The starting design was an antibody Fv modelled against a bacterial DUF4250 domain-containing protein. Residues are numbered sequentially along each chain, not by an antibody convention.

Target: MKIDAEKTDINILLSIVNMKLRDDFSDLDDFSAYYDIKKEALEERLKNHGYEYSVSNKQFIKKA

Starting design: VH: EVQLVQSGAEVKKPGESLKISCKGSGYTSDKNAIGWVRQMPGKGLEWMGYILMNQGTTRYSEKFKVQVTISADKSISTAYLQWSSLKASDTAMYYCARRLFIPGRNKGFDVWGQGTLVTVSS VL: DIVMTQTPLSLSVTPGQPASISCRSSQSVLHRNGKNNLHWYLQKPGQSPQLLIYEASNRASGVPDRFSGSGSGTDFTLKISRVEAEDVGVYYCMQNRLGPITFGQGTKVEIK

Modelled complex:
Amino acid sequence: MKIDAEKTDINILLSIVNMKLRDDFSDLDDFSAYYDIKKEALEERLKNHGYEYSVSNKQFIKKA
Amino acid sequence: EVQLVQSGAEVKKPGESLKISCKGSGYTSDKNAIGWVRQMPGKGLEWMGYILMNQGTTRYSEKFKVQVTISADKSISTAYLQWSSLKASDTAMYYCARRLFIPGRNKGFDVWGQGTLVTVSS
Amino acid sequence: DIVMTQTPLSLSVTPGQPASISCRSSQSVLHRNGKNNLHWYLQKPGQSPQLLIYEASNRASGVPDRFSGSGSGTDFTLKISRVEAEDVGVYYCMQNRLGPITFGQGTKVEIK
């Protein structure tokens, strides 16, 4: 599966990333390394749409 | 078959710089991290940090964050551990170890280098 | 940091007898996917560490079936059903669930 942090629809991106973090990868570093995605680019795009990475939950969650 | 070959033993004086290497071969995937692990004489294993070989992203243990630099040259599948100014307390065995990223599977460090002994003494 | 505590720190075993090593983590290393990010390594005298067990209970390639791992969450056990001379060395547990990666202090296994 190919994931484009810049072009994929934001709701689809969030859903795929959180699904993979839940099922396949231990944390965001593992996910980013596997898909060859710059972690910072992914984090910034999701942040710009109101989501931040929760270290404790290992998921992107809506900002308060 | 995946192998990690480290550079040879080093004898240094306090204040000198050092860069040791870890060259990988036999990879069947580019989804590797190389971690560095310190073992002080007679002591256990300490994780120092790792580098994601495909992106160059580094992560450090807080203890080692300002003491060493981890880097890589992806074109020759080589990771490095580097000190700008060695101390006698840096005397230890240094291992590199590979982590392979596999969806749904975490095998930890499944391939290890032979170790590089660093001795720092006046 | 997750503290990994091994007991015992030293173990002297008659050849052919079983051995058991405990590893306890200060926080759960269980991933949401149901797998424990807990691994066991053996460092034989003069050698690099080698992977024995990954994800608490899976033997690495080439590891004899006399080695088994069990446990979940915070409490883990490595068992050797019948210790052989080649099993001598220091055993470490390691977690990579939460940063930073941490090792147990090691358990030295000797033949008496």

The heavy chain covered a target helix and its flanking loops. Heavy-chain R59 and R99 formed salt bridges with target D29 and D30, respectively, while heavy-chain L52, F101 and P103 lay over a patch that included target F25, A33 and Y34. The light chain met the target around D23, S26 and the stretch from N57 to Q59.

All structures and effects described here came from computation, not experiment. Each mutant was built on and compared with the reference, meaning the best design up to that point.

Relative to the starting reference, heavy-chain Q55L with light-chain N37L made the Fv an equivalent predicted binder. Heavy-chain Q55 had hydrogen-bonded to the backbone of target S32 and I37, whereas leucine lay against S32, A33, D36 and I37. The light-chain leucine gave up a hydrogen bond to target S26. Added packing may have offset the lost polar contacts, and the pair was not kept.

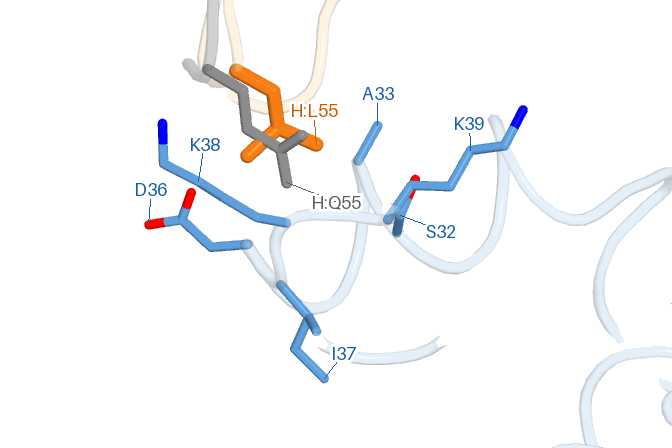
Heavy-chain Q55L beside target S32, A33, D36 and I37, with the old side chain in gray, the new one in orange and target residues in blue. Only one of the repeated predictions is pictured each time, with dashes for its possible hydrogen bonds; the text goes by what most predictions agree on, which may be fewer bonds.

As a result of heavy-chain G104H, predicted affinity decreased. The glycine had made a backbone-to-backbone hydrogen bond with target D24. The mutant could not be placed reliably on the target, so its contacts offered no explanation, and glycine stayed.

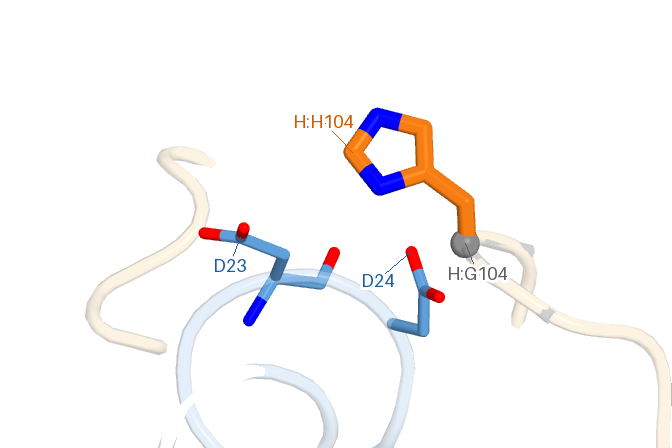
Heavy-chain G104H near target D23 and D24.

With heavy-chain K31V, binding was expected to be poorer. Lysine had rested against target Y34 and hydrogen-bonded to its backbone. No dependable pose emerged for the mutant, but a short, branched valine plausibly lacked both the reach and the donor group for that arrangement. The reference was unchanged.

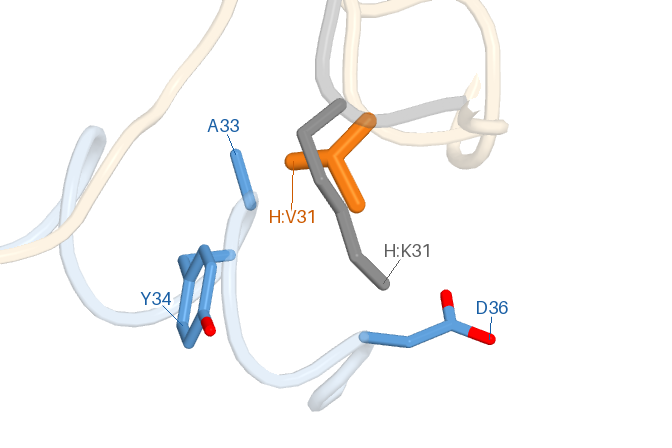
Heavy-chain K31V near target A33, Y34 and D36.

The heavy-chain R99K mutant showed essentially unchanged binding in the model. Lysine preserved the salt bridge to target D30, suggesting that either positive side chain could serve this acidic residue. The hydrogen bond from light-chain N37 to target S26 disappeared at no evident cost. Arginine was retained.

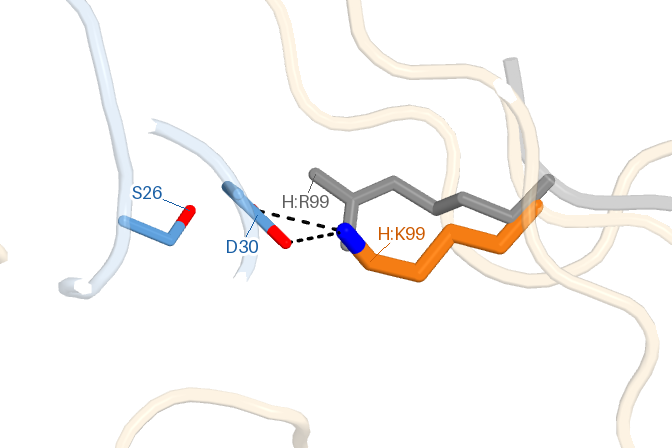
Heavy-chain R99K with target S26 and D30.

Compared with the reference, heavy-chain K31Y made the Fv a poorer predicted binder and was set aside. An aromatic ring might seem a natural partner for target Y34, but this mutant also lacked a trustworthy pose. Together with the valine result, this suggested that lysine's flexibility or charge mattered.

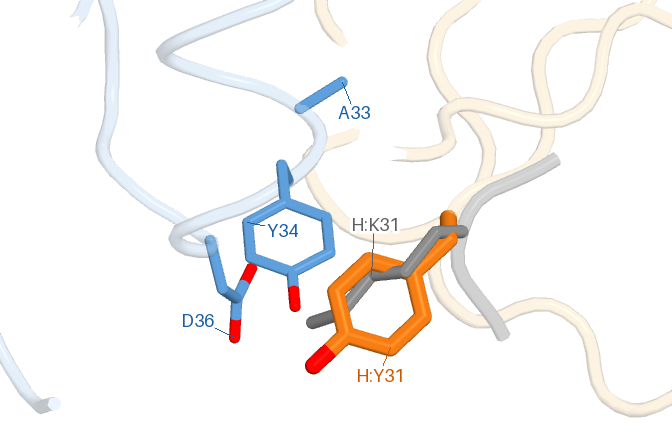
Heavy-chain K31Y beside target A33, Y34 and D36.

Following heavy-chain N54M, computed affinity fell. Asparagine had hydrogen-bonded to the backbone of target A33, and methionine has no side-chain donor to replace that amide. This was a possible cause, although the mutant's placement was too uncertain to confirm it. Asparagine stayed.

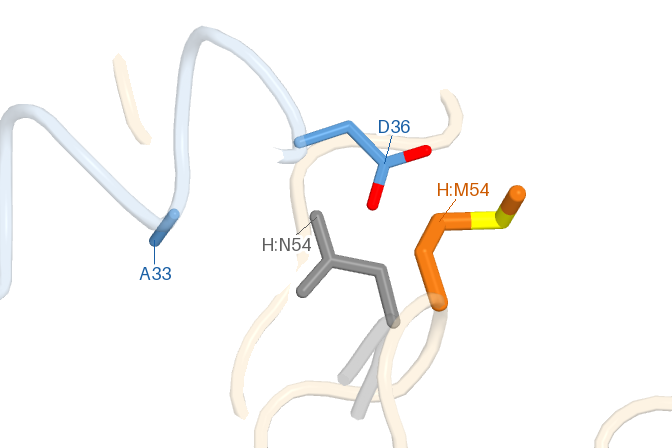
Heavy-chain N54M near target A33 and D36.

When heavy-chain N54H/R59L was made, binding was predicted to be far poorer. The original residues had supplied the hydrogen bond to target A33 and the salt bridge to target D29, and leucine cannot pair with a charge. With two simultaneous changes and no reliable structure, the loss could not be assigned to either. Both were dropped.

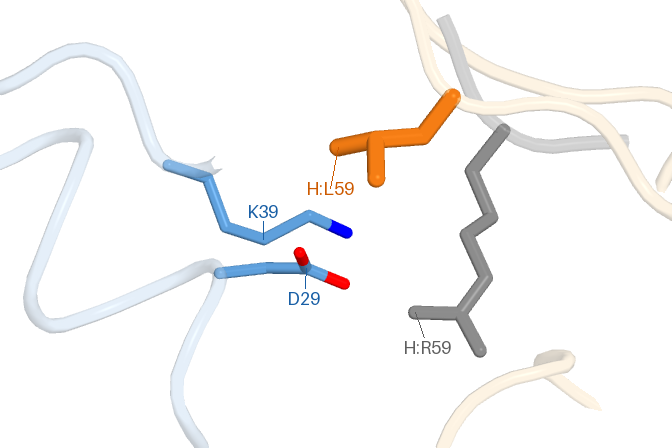
Heavy-chain R59L with target D29 and K39.

The light-chain N37L/G99L mutant showed improved predicted binding and became the reference. Light-chain L37 only grazed target S26, where asparagine had made a hydrogen bond, and position 99 had no consistent target contact before or after. Elsewhere, heavy-chain N54 and Q55 settled against target A33. Light-chain R97 gained a hydrogen bond from its backbone to target K58, and their positive charges no longer sat close together, while light-chain N33 lost its bond to the backbone of target D23.

The benefit therefore appeared indirect, perhaps arising from a shift in the loops. N37L had already appeared in a neutral pair, but neither change was tested alone, so the credit belonged to the combination.

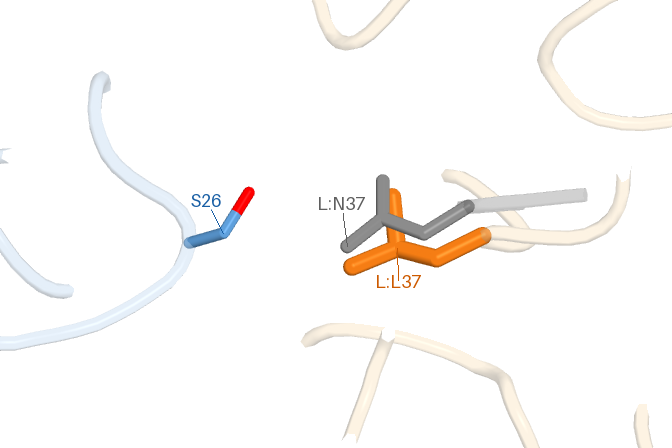
Light-chain N37L beside target S26.

Relative to this new reference, light-chain R97Y made the Fv a better predicted binder and was carried forward. Tyrosine kept the backbone hydrogen bond to target K58 and also packed against that lysine. Light-chain H31 gained contact with target K58 too, along with a hydrogen bond to the backbone of target S26. A neutral side chain probably suited the lysine's surroundings better than another positive one.

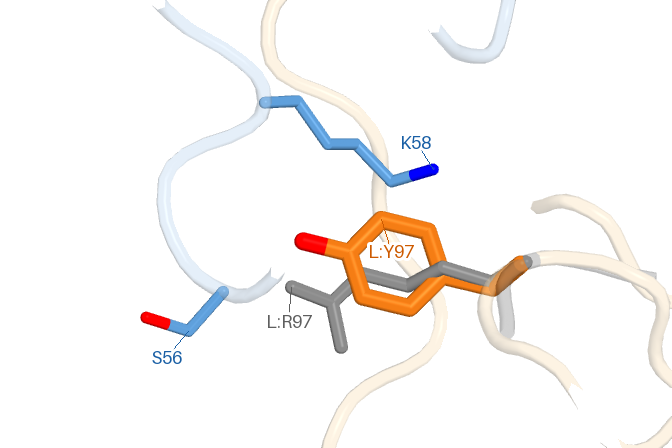
Light-chain R97Y near target S56 and K58.

After light-chain R32D, computed affinity held. Arginine had leaned on target Q59, whereas aspartate only brushed target R22 and N57, and light-chain H31 picked up contact with R22. Tolerance of a charge reversal suggested that the arginine contributed little on balance. The reference stood.

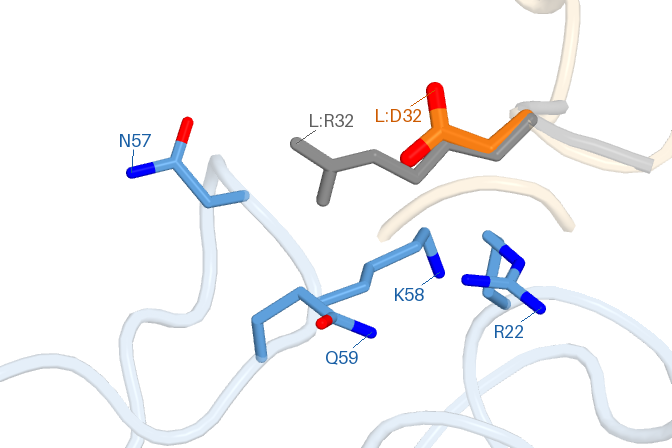
Light-chain R32D among target R22, N57, K58 and Q59.

With heavy-chain K31R and light-chain Y97N made together, binding was expected to be comparable, and neither was adopted. Arginine reproduced lysine's packing and hydrogen bond at target Y34, consistent with a preference for a long, positive donor there. Asparagine retained the backbone bond to target K58 and replaced the ring's packing with a side-chain hydrogen bond. Light-chain position 97 thus seemed not to require a ring, although the two changes could have offset each other.

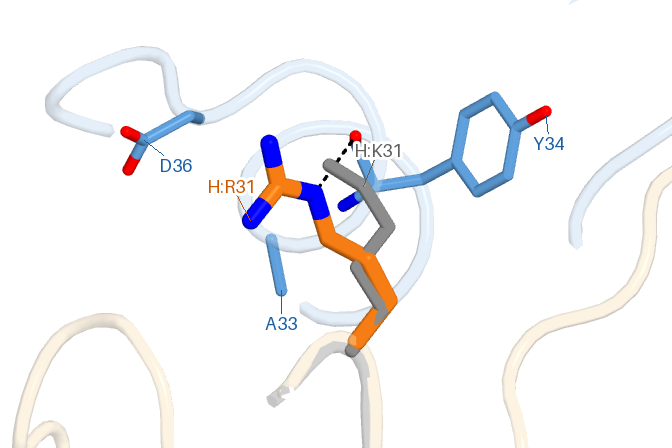
Heavy-chain K31R with target A33, Y34 and D36.

The heavy-chain G104H mutant, now built on the current reference, showed unchanged predicted binding and was not kept. Histidine preserved the backbone bond to target D24 and added one through its side chain, while heavy-chain N54 lost its packing against target A33. The same change had been unfavorable in the starting design, so its effect apparently depended on the surrounding sequence.

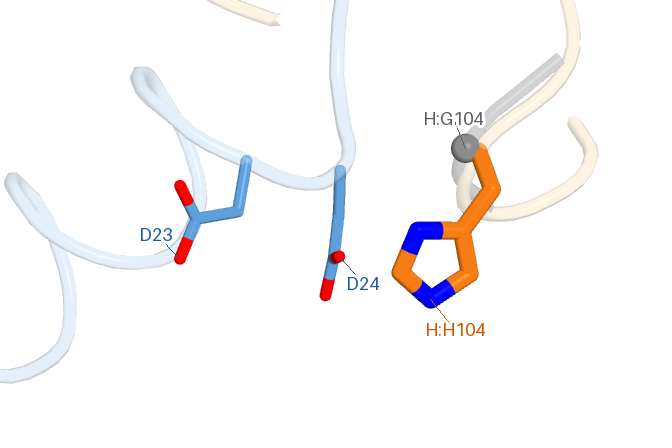
Heavy-chain G104H beside target D23 and D24.

Against the reference, heavy-chain Y50N gave an equivalent binder in the model. Tyrosine had hydrogen-bonded to target D29, while the shorter asparagine made no lasting contact with the target. Heavy-chain Q55 gained packing against target A33. The lost bond seemed dispensable, perhaps because heavy-chain R59 still engaged the same aspartate. Tyrosine remained in place.

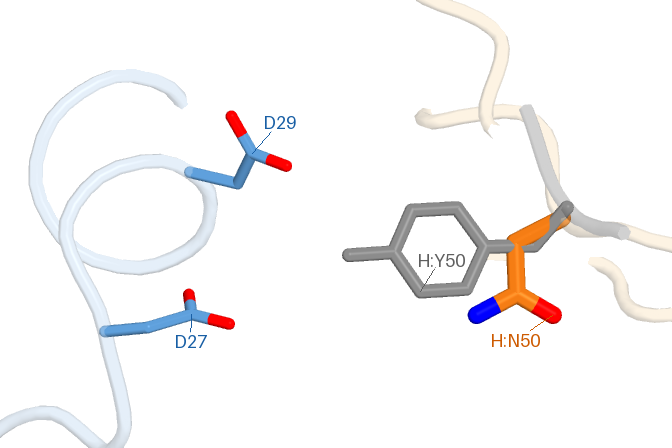
Heavy-chain Y50N near target D27 and D29.

Predicted affinity also held as a result of light-chain R32G. Removing the side chain ended the packing against target Q59 and left only a glancing contact with target R22. Like the aspartate mutant, this indicated that a residue can touch the target without adding much. The change was not taken forward.

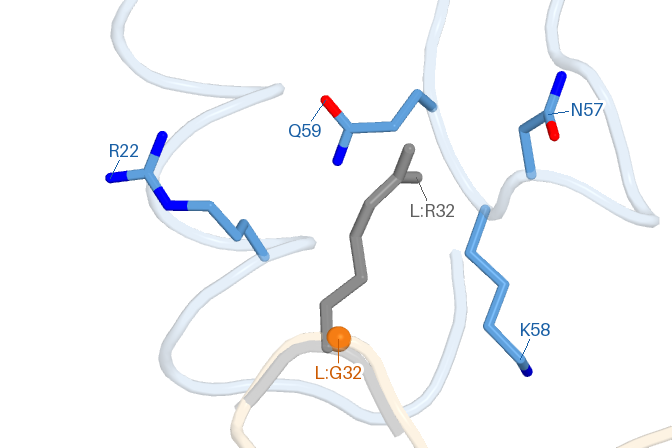
Light-chain R32G among target R22, N57, K58 and Q59.

Once heavy-chain L52Y was made, binding was expected to be better, and this mutant became the reference. In the preceding reference, leucine had rested against target D29. Tyrosine spread across target D29, D30 and A33 and hydrogen-bonded to both the backbone and the side chain of D30. A broad ring tipped with a hydroxyl plausibly suited a helix face offering both packing surface and polar partners.

The neighboring residues adjusted as well. Heavy-chain Q55 gained contact with target A33 and a hydrogen bond to target D36, while losing its bond to the backbone of target S32. Heavy-chain R59 now packed against target D29, heavy-chain Y50 lost its bond to that residue, and heavy-chain N54 lost its packing against target A33.

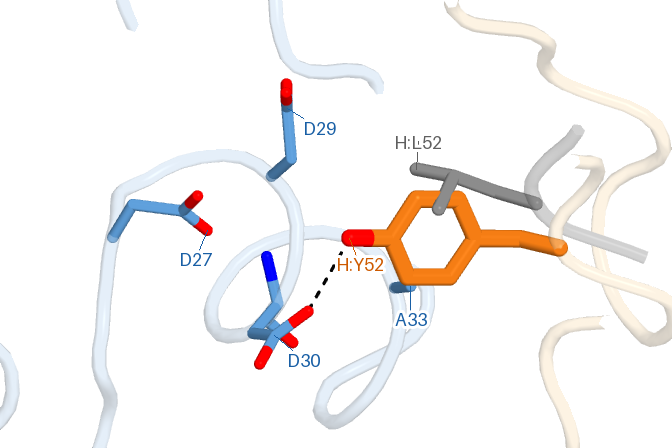
Heavy-chain L52Y with target D27, D29, D30 and A33.

The mutant combining heavy-chain R105K with light-chain Y97F showed about the same computed binding and was not adopted. Neither residue at heavy-chain position 105 engaged the target consistently. Phenylalanine maintained both the packing and the backbone hydrogen bond with target K58, suggesting that the tyrosine hydroxyl was unnecessary here.

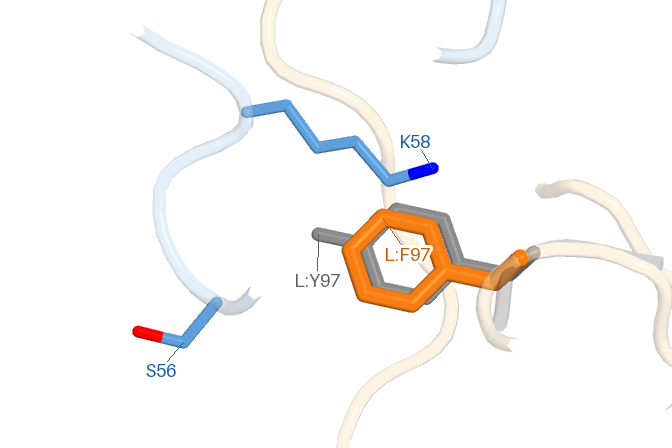
Light-chain Y97F near target S56 and K58.

Relative to the reference, heavy-chain R59D made the Fv a poorer predicted binder and was rejected. Arginine had packed against target D29 and formed a salt bridge with it, despite lying near the positive target K39. Aspartate removed that like-charge pairing but created another with D29, and lost both favorable contacts. Heavy-chain Y52 also lost its bond to the backbone of target D30, and heavy-chain I102 its contact with target Y34. Hydrogen bonds regained from heavy-chain G104 and N106 to target D24 and S26 evidently did not compensate.

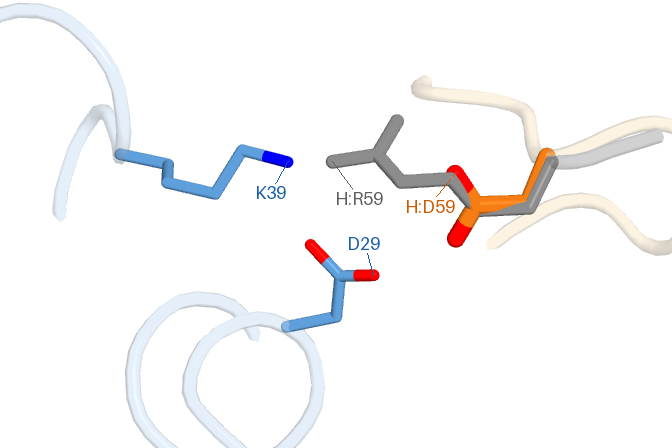
Heavy-chain R59D with target D29 and K39.

The best design overall carried heavy-chain L52Y and light-chain N37L/R97Y/G99L. It was predicted to bind far better than the starting design, and its interface was modelled with confidence.

Final design: VH: EVQLVQSGAEVKKPGESLKISCKGSGYTSDKNAIGWVRQMPGKGLEWMGYIYMNQGTTRYSEKFKVQVTISADKSISTAYLQWSSLKASDTAMYYCARRLFIPGRNKGFDVWGQGTLVTVSS VL: DIVMTQTPLSLSVTPGQPASISCRSSQSVLHRNGKNLLHWYLQKPGQSPQLLIYEASNRASGVPDRFSGSGSGTDFTLKISRVEAEDVGVYYCMQNYLLPITFGQGTKVEIK

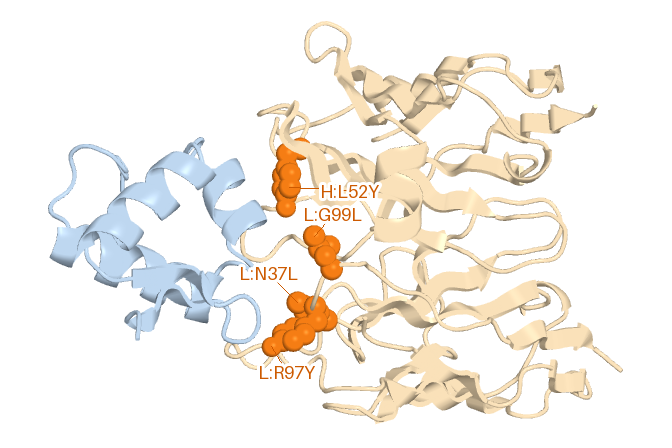
The whole final complex, with the target in pale blue, the binder in pale orange and the side chains that differ from the start as orange spheres.

Taken together, the predictions favored a binder that met the acidic target residues D29 and D30 with positive charge, using arginine at heavy-chain position 59 and arginine or lysine at 99. They favored tyrosine at heavy-chain position 52 to pack and hydrogen-bond on the same helix, and a long, positive side chain at heavy-chain position 31 beside target Y34. Heavy-chain N54 was best left as a small polar partner for the backbone of target A33. Heavy-chain F101, I102 and P103 supplied nonpolar packing around target Y34, though they were never varied.

On the light chain, the predictions favored the L37/L99 pair and a neutral residue at position 97 next to target K58, with the untested light-chain H31 bonding to the backbone of target F25 and S26. Light-chain position 32 and heavy-chain position 50 tolerated changes without gain. The choices to avoid, according to the models, were a negative charge facing target D29, valine or tyrosine at heavy-chain position 31, methionine at heavy-chain position 54 and, above all, the heavy-chain N54H/R59L combination.